Interviewer: Let's open on the surface the binder covers. The target is an acyl-ACP–UDP-N-acetylglucosamine O-acyltransferase from Lachnospiraceae, perhaps one domain of it, and the binder is a nanobody. Numbering simply runs along each chain.
Target sequence: MKEYEVIQEITNACGGSNVPQTTITEMELEDIEAYVKSKHPKDFDRAVREEMEDGGVKYTLALGAVTYKYVFNEI
Starting binder sequence: QVQLVQSGGGLVQAGGSLRLSCAASVRPGVTPPMGWYRQAPGKQRELVADISNSGSPIYADSGKGRFTISRDNAKNTVYLQMNRLKPEDTAVYYCHAAPLGFDDKDAWGQGTQVTVSS

Folding the sequences together gives this model.
Amino acid sequence: MKEYEVIQEITNACGGSNVPQTTITEMELEDIEAYVKSKHPKDFDRAVREEMEDGGVKYTLALGAVTYKYVFNEI
Amino acid sequence: QVQLVQSGGGLVQAGGSLRLSCAASVRPGVTPPMGWYRQAPGKQRELVADISNSGSPIYADSGKGRFTISRDNAKNTVYLQMNRLKPEDTAVYYCHAAPLGFDDKDAWGQGTQVTVSS
């Protein structure tokens, strides 16, 4: 188990100039990939993973017009 | 930033077919998920079909069984084959590309009119 700051941003391109929905939470996770997969079980194969130079991990999941973005920073 | 250039479209009789193309200007080795959306007058833009970077498609119910999305990664181009067209398919069709990376925005093509006459 490690403690993470988890940032989620949800954007809907079909909704016009909508403000993105952003949430920031702290949680203990053993496997950040498993967490993302649990949120998107049918569509996880569409996720793009990026590792940041500082060790953080980003996921981008585009489901048509709706894009989910995740940032995992180990605390 | 990805630029998307669409081709295809036009006027066709009901029961006919059209093939839409969308070429993406991307760096070598970049294959974002891409798709097609449409917007009829007075309606919101809606998904038609989407294809993942690995070639896995998703279809909206409105065109399922009649429309086929495909991609040619060598040309960075996606295609929408539309068969058995109906007057209710009349709309402006937009190509879409997902963000290339976390800090990027998605991209839209210029739009192409598809008109299906009865």
What does that surface look like?

Designer: It is mostly strand. Val48, Glu50, Lys58, Thr60, Thr67, Lys69 and Val71 offer a mix of greasy patches, polar groups and charges of both signs. Loops add Ala13, Cys14, Gly64 and Ala65, all small, and a helix contributes Asp45 and Arg46. For the starting binder, though, the model finds no placement it trusts. Nothing here comes from the bench: the structures are modelled, and each effect is called from how a structure prediction model rates the interface.

Interviewer: The first candidate carries Ser52Gln, in the second binding loop, CDR2. Better, worse or tie?

Designer: Worse, by prediction, so the starting design stays the incumbent. Serine is small, while glutamine is longer and still polar. Neither version gives a trustworthy pose, so the contacts can't explain the drop.

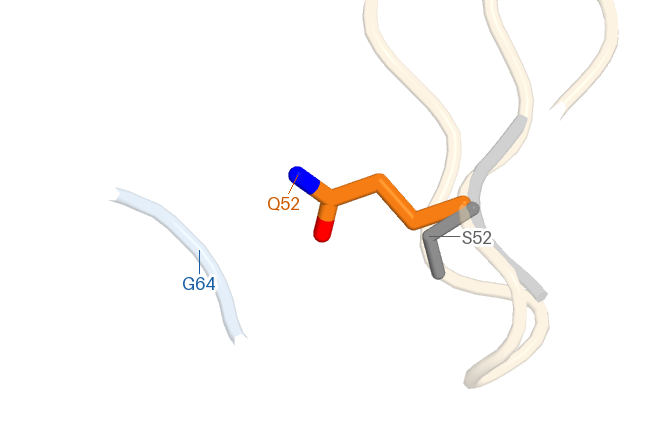
Close-up of Ser52Gln, with the old side chain gray, the new one orange and the target's Gly64 blue. Dashes in these pictures mark polar contacts in a single prediction; the description keeps to bonds found in a majority of the models.

Interviewer: Next is Leu100Pro, in CDR3, the third binding loop. Does this candidate hold on to the target more tightly?

Designer: Seemingly yes, in the model, and it becomes the incumbent. Leu100 had no reliable placement to judge, and Pro100 has no lasting contact with the target either. The gain therefore can't be traced to anything the side chain touches.

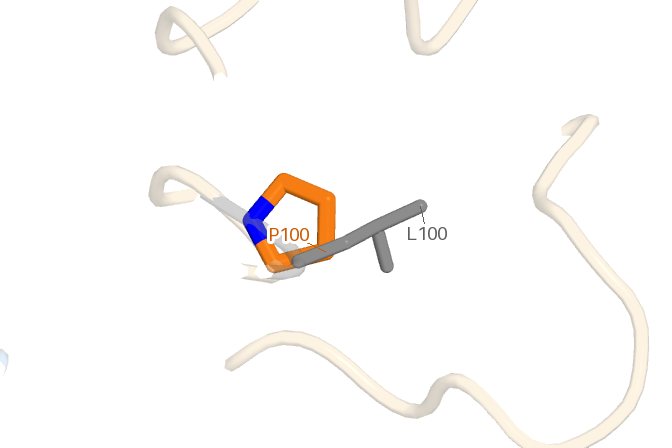
Close-up of Leu100Pro, with no target residue close enough to be drawn.

Interviewer: On top of Pro100, a candidate brings two CDR3 mutations, Gly101Tyr and Asp103Asn. What do they do to binding?

Designer: Together they are predicted to enhance it by a large margin, and both are carried forward. Gly101, with no side chain, only grazed the target's Glu50, Thr60 and Lys69. Tyr101 rests firmly against Val48 and Glu50, and the backbone of neighbouring Phe102 gains a hydrogen bond to Thr60. Residue 103 brushes Lys58 before and after. My inference is that the broad tyrosine ring covers surface that glycine left open, but this pair alone can't divide the credit.

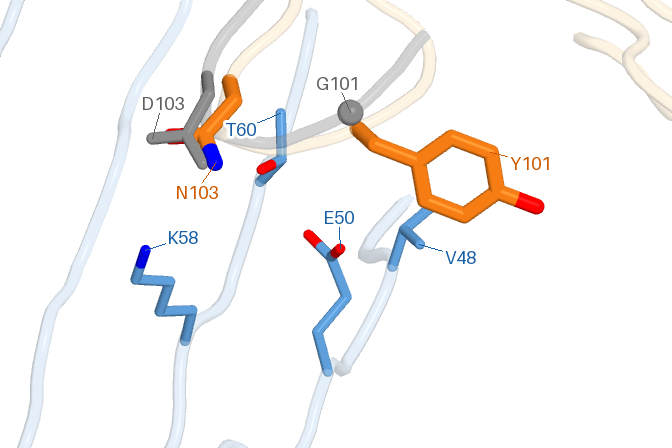
Close-up of Gly101Tyr and Asp103Asn, with the target's Val48, Glu50, Lys58 and Thr60.

Interviewer: Now Tyr101Gly comes together with Asp106Ser, also in CDR3. What's the likely effect?

Designer: Likely a large loss in binding, as computed, so the incumbent stays. Gly101 merely skims Glu50, the contact with Val48 goes, and so does the Phe102 backbone bond to Thr60. Position 106 lightly touches Ala13 either way. The visible losses centre on 101, though the two mutations aren't separated here.

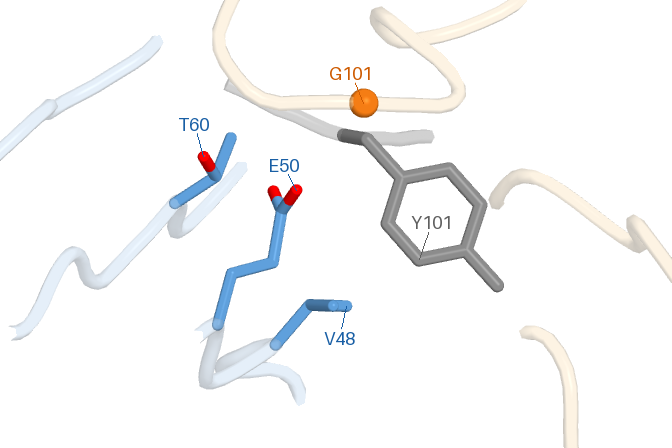
Close-up of Tyr101Gly, with the target's Val48, Glu50 and Thr60.

Interviewer: Tyr101His stands alone in the next candidate. How do you tag it: better, worse or tie?

Designer: Far worse, by prediction; the incumbent keeps Tyr101. Histidine still rests against Glu50 but loses Val48. It is aromatic too, yet smaller and more polar than tyrosine, which I infer suits the greasy valine less well. With nothing else changed, this drop belongs to position 101.

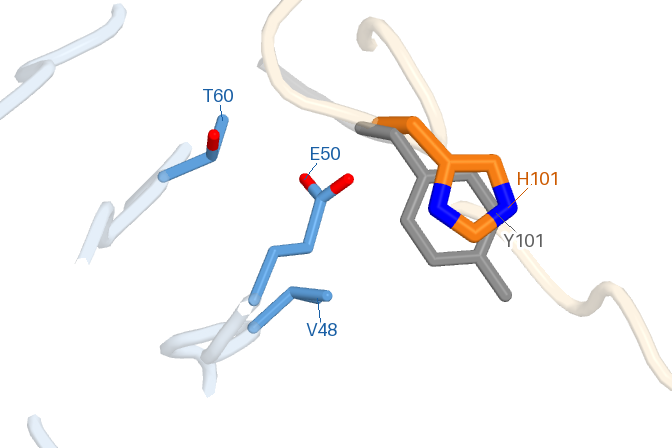
Close-up of Tyr101His, with the target's Val48, Glu50 and Thr60.

Interviewer: Another candidate pairs Asn53Ser, in CDR2, with Tyr101Ser. Does it grip more tightly?

Designer: Seemingly not; its modelled grip loosens a great deal, and neither mutation is kept. Residue 53 has no lasting contact in either version. Ser101 makes only slight contact with Glu50 and Thr60 where tyrosine covered Val48 and Glu50. The binder's Tyr37 side chain gains a hydrogen bond to the backbone of Gly64, but the Phe102 backbone bond to Thr60 disappears, as does Trp108's contact with Cys14. Serine is probably too small to replace the ring.

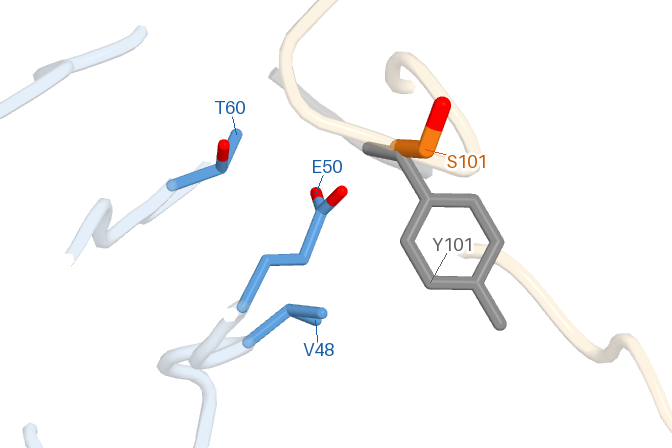
Close-up of Tyr101Ser, from the candidate that also carries Asn53Ser, with the target's Val48, Glu50 and Thr60.

Interviewer: Tyr101Ser also appears with a different CDR2 partner, Ser56Thr. What does that pair do to binding?

Designer: It is predicted to impair binding severely, and the incumbent stands. Ser101 again loses Val48 and only skims Glu50 and Thr60. Ser56 had a backbone hydrogen bond to Arg46, whereas Thr56 just grazes that arginine. Asp50 also gives up its contact with Gly64. Both sites lose something, so the blame can't be split.

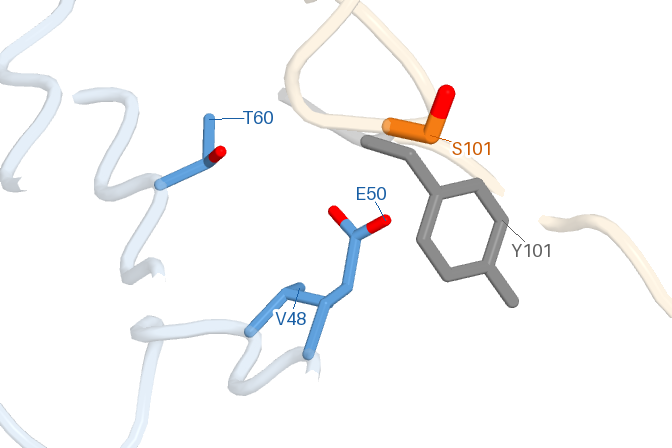
Close-up of Tyr101Ser, from the candidate that also carries Ser56Thr, with the target's Val48, Glu50 and Thr60.

Interviewer: Let's move along CDR3. Ala98Glu comes with Phe102Tyr. What's the likely effect?

Designer: Likely a large loss in binding, according to the model, so both are dropped. In the incumbent, Ala98 lightly touches Ala62 and Gly64. Phe102 does much more: its ring lies against Lys58, Lys69 and Val71, while its backbone bonds to Glu50, Thr60 and Lys69. The candidate has no dependable pose, so these contacts can't be followed. Tyrosine adds a polar hydroxyl to the ring, and glutamate adds bulk and charge; either could hurt.

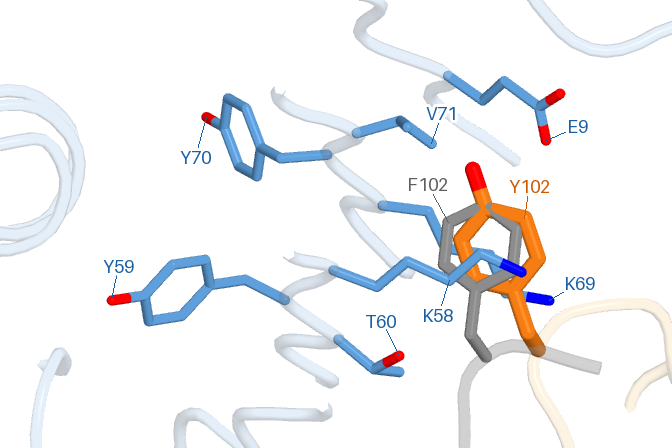
Close-up of Phe102Tyr, laid onto the earlier design's pose, with the target's Glu9, Lys58, Tyr59, Thr60, Lys69, Tyr70 and Val71.

Interviewer: Asp50Asn, in CDR2, arrives with Phe102Arg. Your tag?

Designer: Far worse, as predicted, and the incumbent is unchanged. Asp50 forms a salt bridge with Arg46 and touches Gly64; asparagine has no charge to keep that bridge. Arg102 would also put a positive charge where Phe102 sits beside Lys58 and Lys69, which I'd expect to repel. The model gives no firm pose, and the two effects remain entangled.

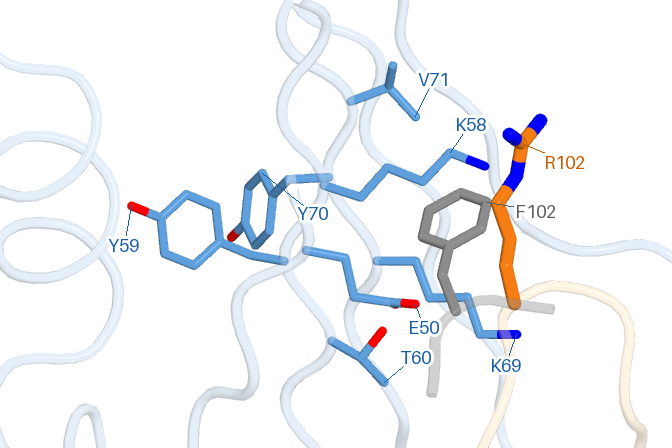
Close-up of Phe102Arg, laid onto the earlier design's pose, with the target's Glu50, Lys58, Tyr59, Thr60, Lys69, Tyr70 and Val71.

Interviewer: Asn103Asp, which restores the starting residue there, is joined by Asp104Thr. Does the candidate hold on more tightly?

Designer: Seemingly not; its predicted grip loosens dramatically, so Asn103 and Asp104 remain. Asn103 only brushes Lys58, while Asp104 has a backbone hydrogen bond to Lys69. No reliable pose survives the double change. The contacts don't show which mutation matters more.

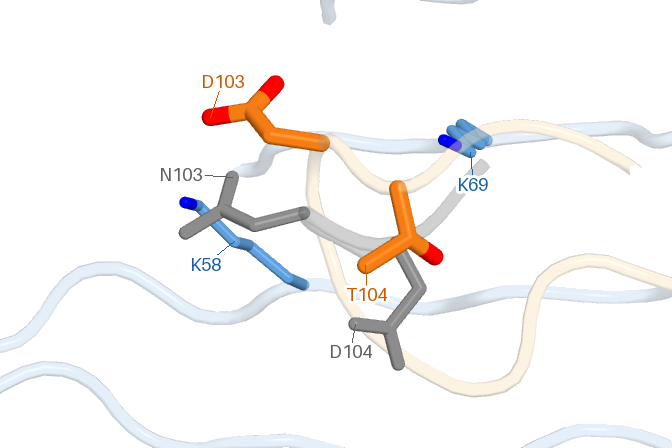
Close-up of Asn103Asp and Asp104Thr, laid onto the earlier design's pose, with the target's Lys58 and Lys69.

Interviewer: Pro33Thr, in CDR1, is combined with Tyr101Gln. What happens to binding?

Designer: The pair is predicted to impair it plainly, and the incumbent holds. Thr33 sits more firmly against Ala62 than Pro33 did. Tyr37 and Asp50 both gain side-chain hydrogen bonds to the backbone of Gly64, and Pro99 reaches Lys69. Against that, Gln101 keeps Glu50 but loses Val48, and Trp108 leaves Cys14. One inference is that flexible, polar glutamine is a poor match for the valine, although the partner mutation leaves some doubt.

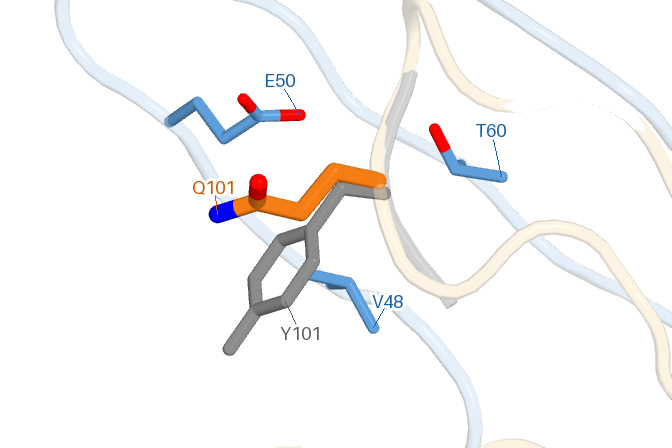
Close-up of Tyr101Gln, with the target's Val48, Glu50 and Thr60.

Interviewer: Ser52Gln returns, this time in the incumbent with Pro100, Tyr101 and Asn103. What's the likely effect now?

Designer: Likely a large loss in binding, by the model's reckoning, so Ser52 stays. Here there is a contact to compare: Ser52 rests against Arg46, and with Gln52 the confident placement is gone. The longer side chain may simply fit less well. Ser52Gln is alone again, so the effect is its own.

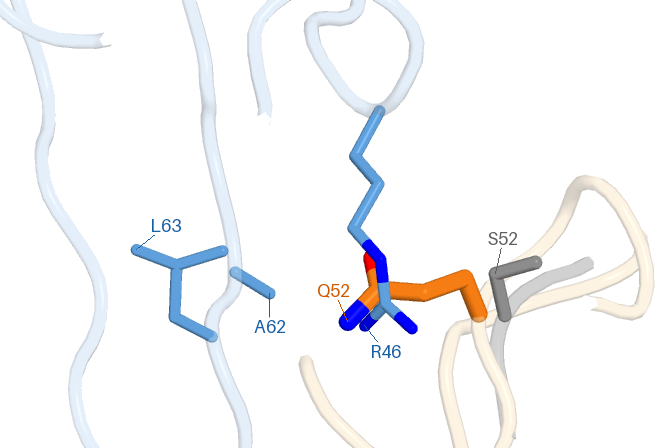
Close-up of Ser52Gln, laid onto the earlier design's pose, with the target's Arg46, Ala62 and Leu63.

Interviewer: Ser54Arg, in CDR2, comes with Pro100Val. Better, worse or tie?

Designer: Better, by prediction, and both mutations enter the incumbent. Ser54 had no lasting contact; Arg54 brushes Asp45, whose opposite charge plausibly helps. Residue 100 goes from grazing Val48 to grazing both Val48 and Thr60. Asp50 loses its contact with Gly64, so the change isn't all gain. The two mutations can't be ranked against each other.

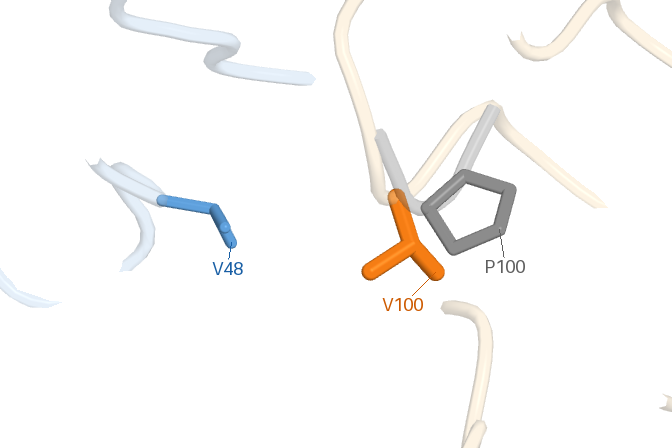
Close-up of Pro100Val, with the target's Val48.

Interviewer: With Arg54 and Val100 now in place, a candidate adds Pro99Met and Phe102Tyr. Is the hold any tighter?

Designer: Seemingly not; the modelled grip loosens, and both are left behind. Pro99 sat against Thr67, but Met99 has no lasting contact. Tyr102 loses everything Phe102 had, and the whole pose shifts. Asp50 regains Gly64, Ser52 rests on Arg46 and Ile58 meets Asp43, yet Tyr101 leaves Glu50 and Asp104 loses its backbone bond to Lys69. The new contacts apparently don't compensate, and the pair can't be untangled.

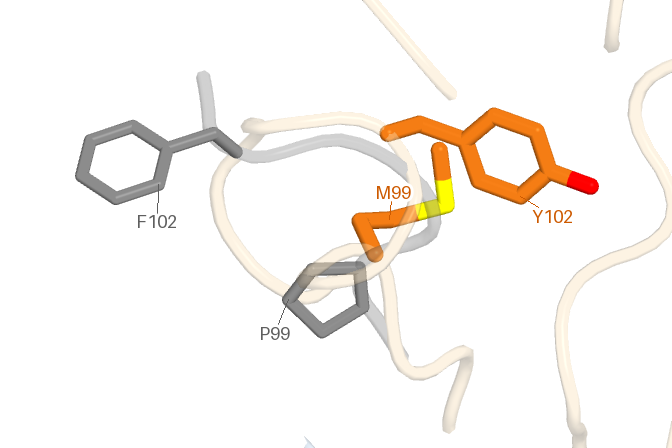
Close-up of Pro99Met and Phe102Tyr, the old binder laid onto the new pose, with no target residue close enough to be drawn.

Interviewer: Tyr101Arg and Phe102Leu change two neighbours at once. What do they do to binding?

Designer: They are predicted to impair it heavily, so Tyr101 and Phe102 stay. Between them, those residues cover Val48, Glu50, Lys58, Lys69 and Val71, and the candidate shows no dependable pose. Both replacements lack an aromatic ring, which is my best guess at the cause. Their shares stay unknown.

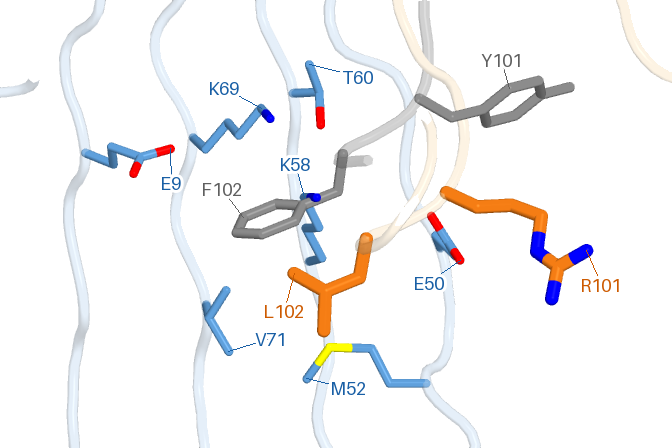
Close-up of Tyr101Arg and Phe102Leu, with the target's Glu9, Glu50, Met52, Lys58, Thr60, Lys69 and Val71.

Interviewer: Pro99Ser is on its own. What's the likely effect?

Designer: Likely a large loss in binding, as computed, and Pro99 is retained. Proline rests against Thr67, whereas the serine version has no trustworthy placement. Serine lacks proline's rigid ring, a plausible reason for the fall. As a lone mutation, it ties the loss to position 99.

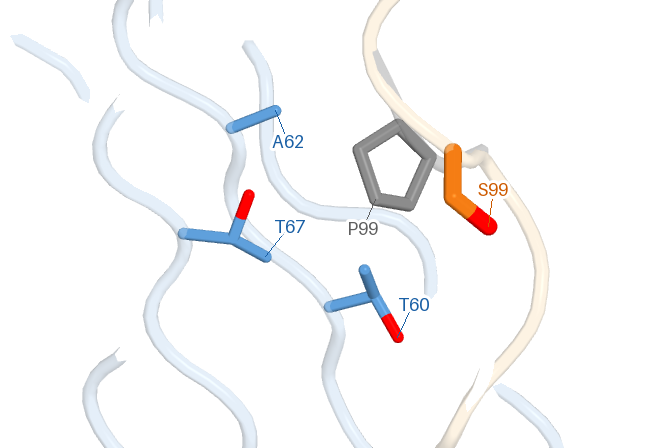
Close-up of Pro99Ser, laid onto the earlier design's pose, with the target's Thr60, Ala62 and Thr67.

Interviewer: Asp50Ser is paired with Phe102Leu. How do you tag that one?

Designer: Far worse, in the prediction, with no change to the incumbent. Uncharged serine can't keep the salt bridge to Arg46, and leucine has no ring to lay against Lys58, Lys69 and Val71. The pose is again unreliable, and the losses overlap.

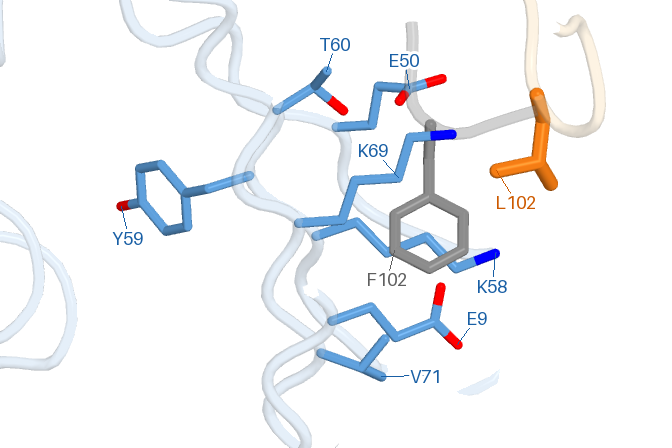
Close-up of Phe102Leu, laid onto the earlier design's pose, with the target's Glu9, Glu50, Lys58, Tyr59, Thr60, Lys69 and Val71.

Interviewer: And Ser52Asp with Pro99Val? Does that candidate hold on more tightly?

Designer: Seemingly not; its grip is predicted to loosen greatly, and neither mutation is adopted. Ser52 only skims Arg46 in this incumbent, while Pro99 lies against Thr67. An aspartate near Arg46 might look attractive on charge, but no confident pose shows it helping. Valine also lacks proline's rigid ring, so either change could contribute.

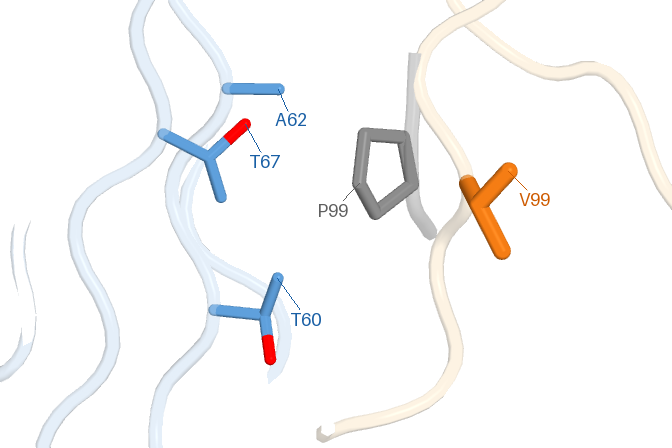
Close-up of Pro99Val, laid onto the earlier design's pose, with the target's Thr60, Ala62 and Thr67.

Interviewer: Which design is the overall best, then?

Designer: The one with Ser54Arg, Leu100Val, Gly101Tyr and Asp103Asn relative to the start. It is predicted to be far better than the starting binder, and its modelled interface is confident.
Final binder sequence: QVQLVQSGGGLVQAGGSLRLSCAASVRPGVTPPMGWYRQAPGKQRELVADISNRGSPIYADSGKGRFTISRDNAKNTVYLQMNRLKPEDTAVYYCHAAPVYFNDKDAWGQGTQVTVSS

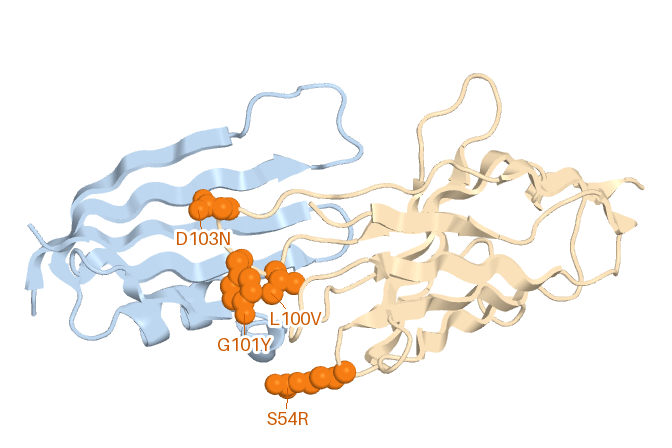
The whole final complex, with the target pale blue, the binder pale orange and the side chains that differ from the start as orange spheres.

Interviewer: What does this target want from a binder?

Designer: Above all, the predictions favor a CDR3 that lies across the strands. Position 101 wants a tyrosine over Val48 and Glu50: histidine alone costs a lot, and glycine, serine, glutamine and arginine all fare worse in combinations. Position 102 seems to want phenylalanine, with its ring against Lys58, Lys69 and Val71, and its backbone bonded to Glu50, Thr60 and Lys69. Tyrosine, arginine and leucine all accompany losses there, though never alone. Position 99 favors proline beside Thr67; serine alone is harmful, and methionine and valine do poorly in pairs.

In CDR2, the predictions favor a small serine at 52 and, less certainly, an acidic Asp50 to pair with Arg46. Arg54 near Asp45 and Val100 arrive together in a gain, so their separate worth is open. Asp104's backbone bond to Lys69 looks worth keeping, again without an isolated test. Around the edge, Tyr37, Arg45, Asp106 and Trp108 cover the small loop residues Ala13, Cys14 and Ala65.

What to avoid, on these predictions, is shrinking the residue at 101, lengthening the one at 52, or replacing the proline at 99. Placing a positive charge at 102, beside two lysines, also looks unwise. Whether any of these designs really binds is still unknown.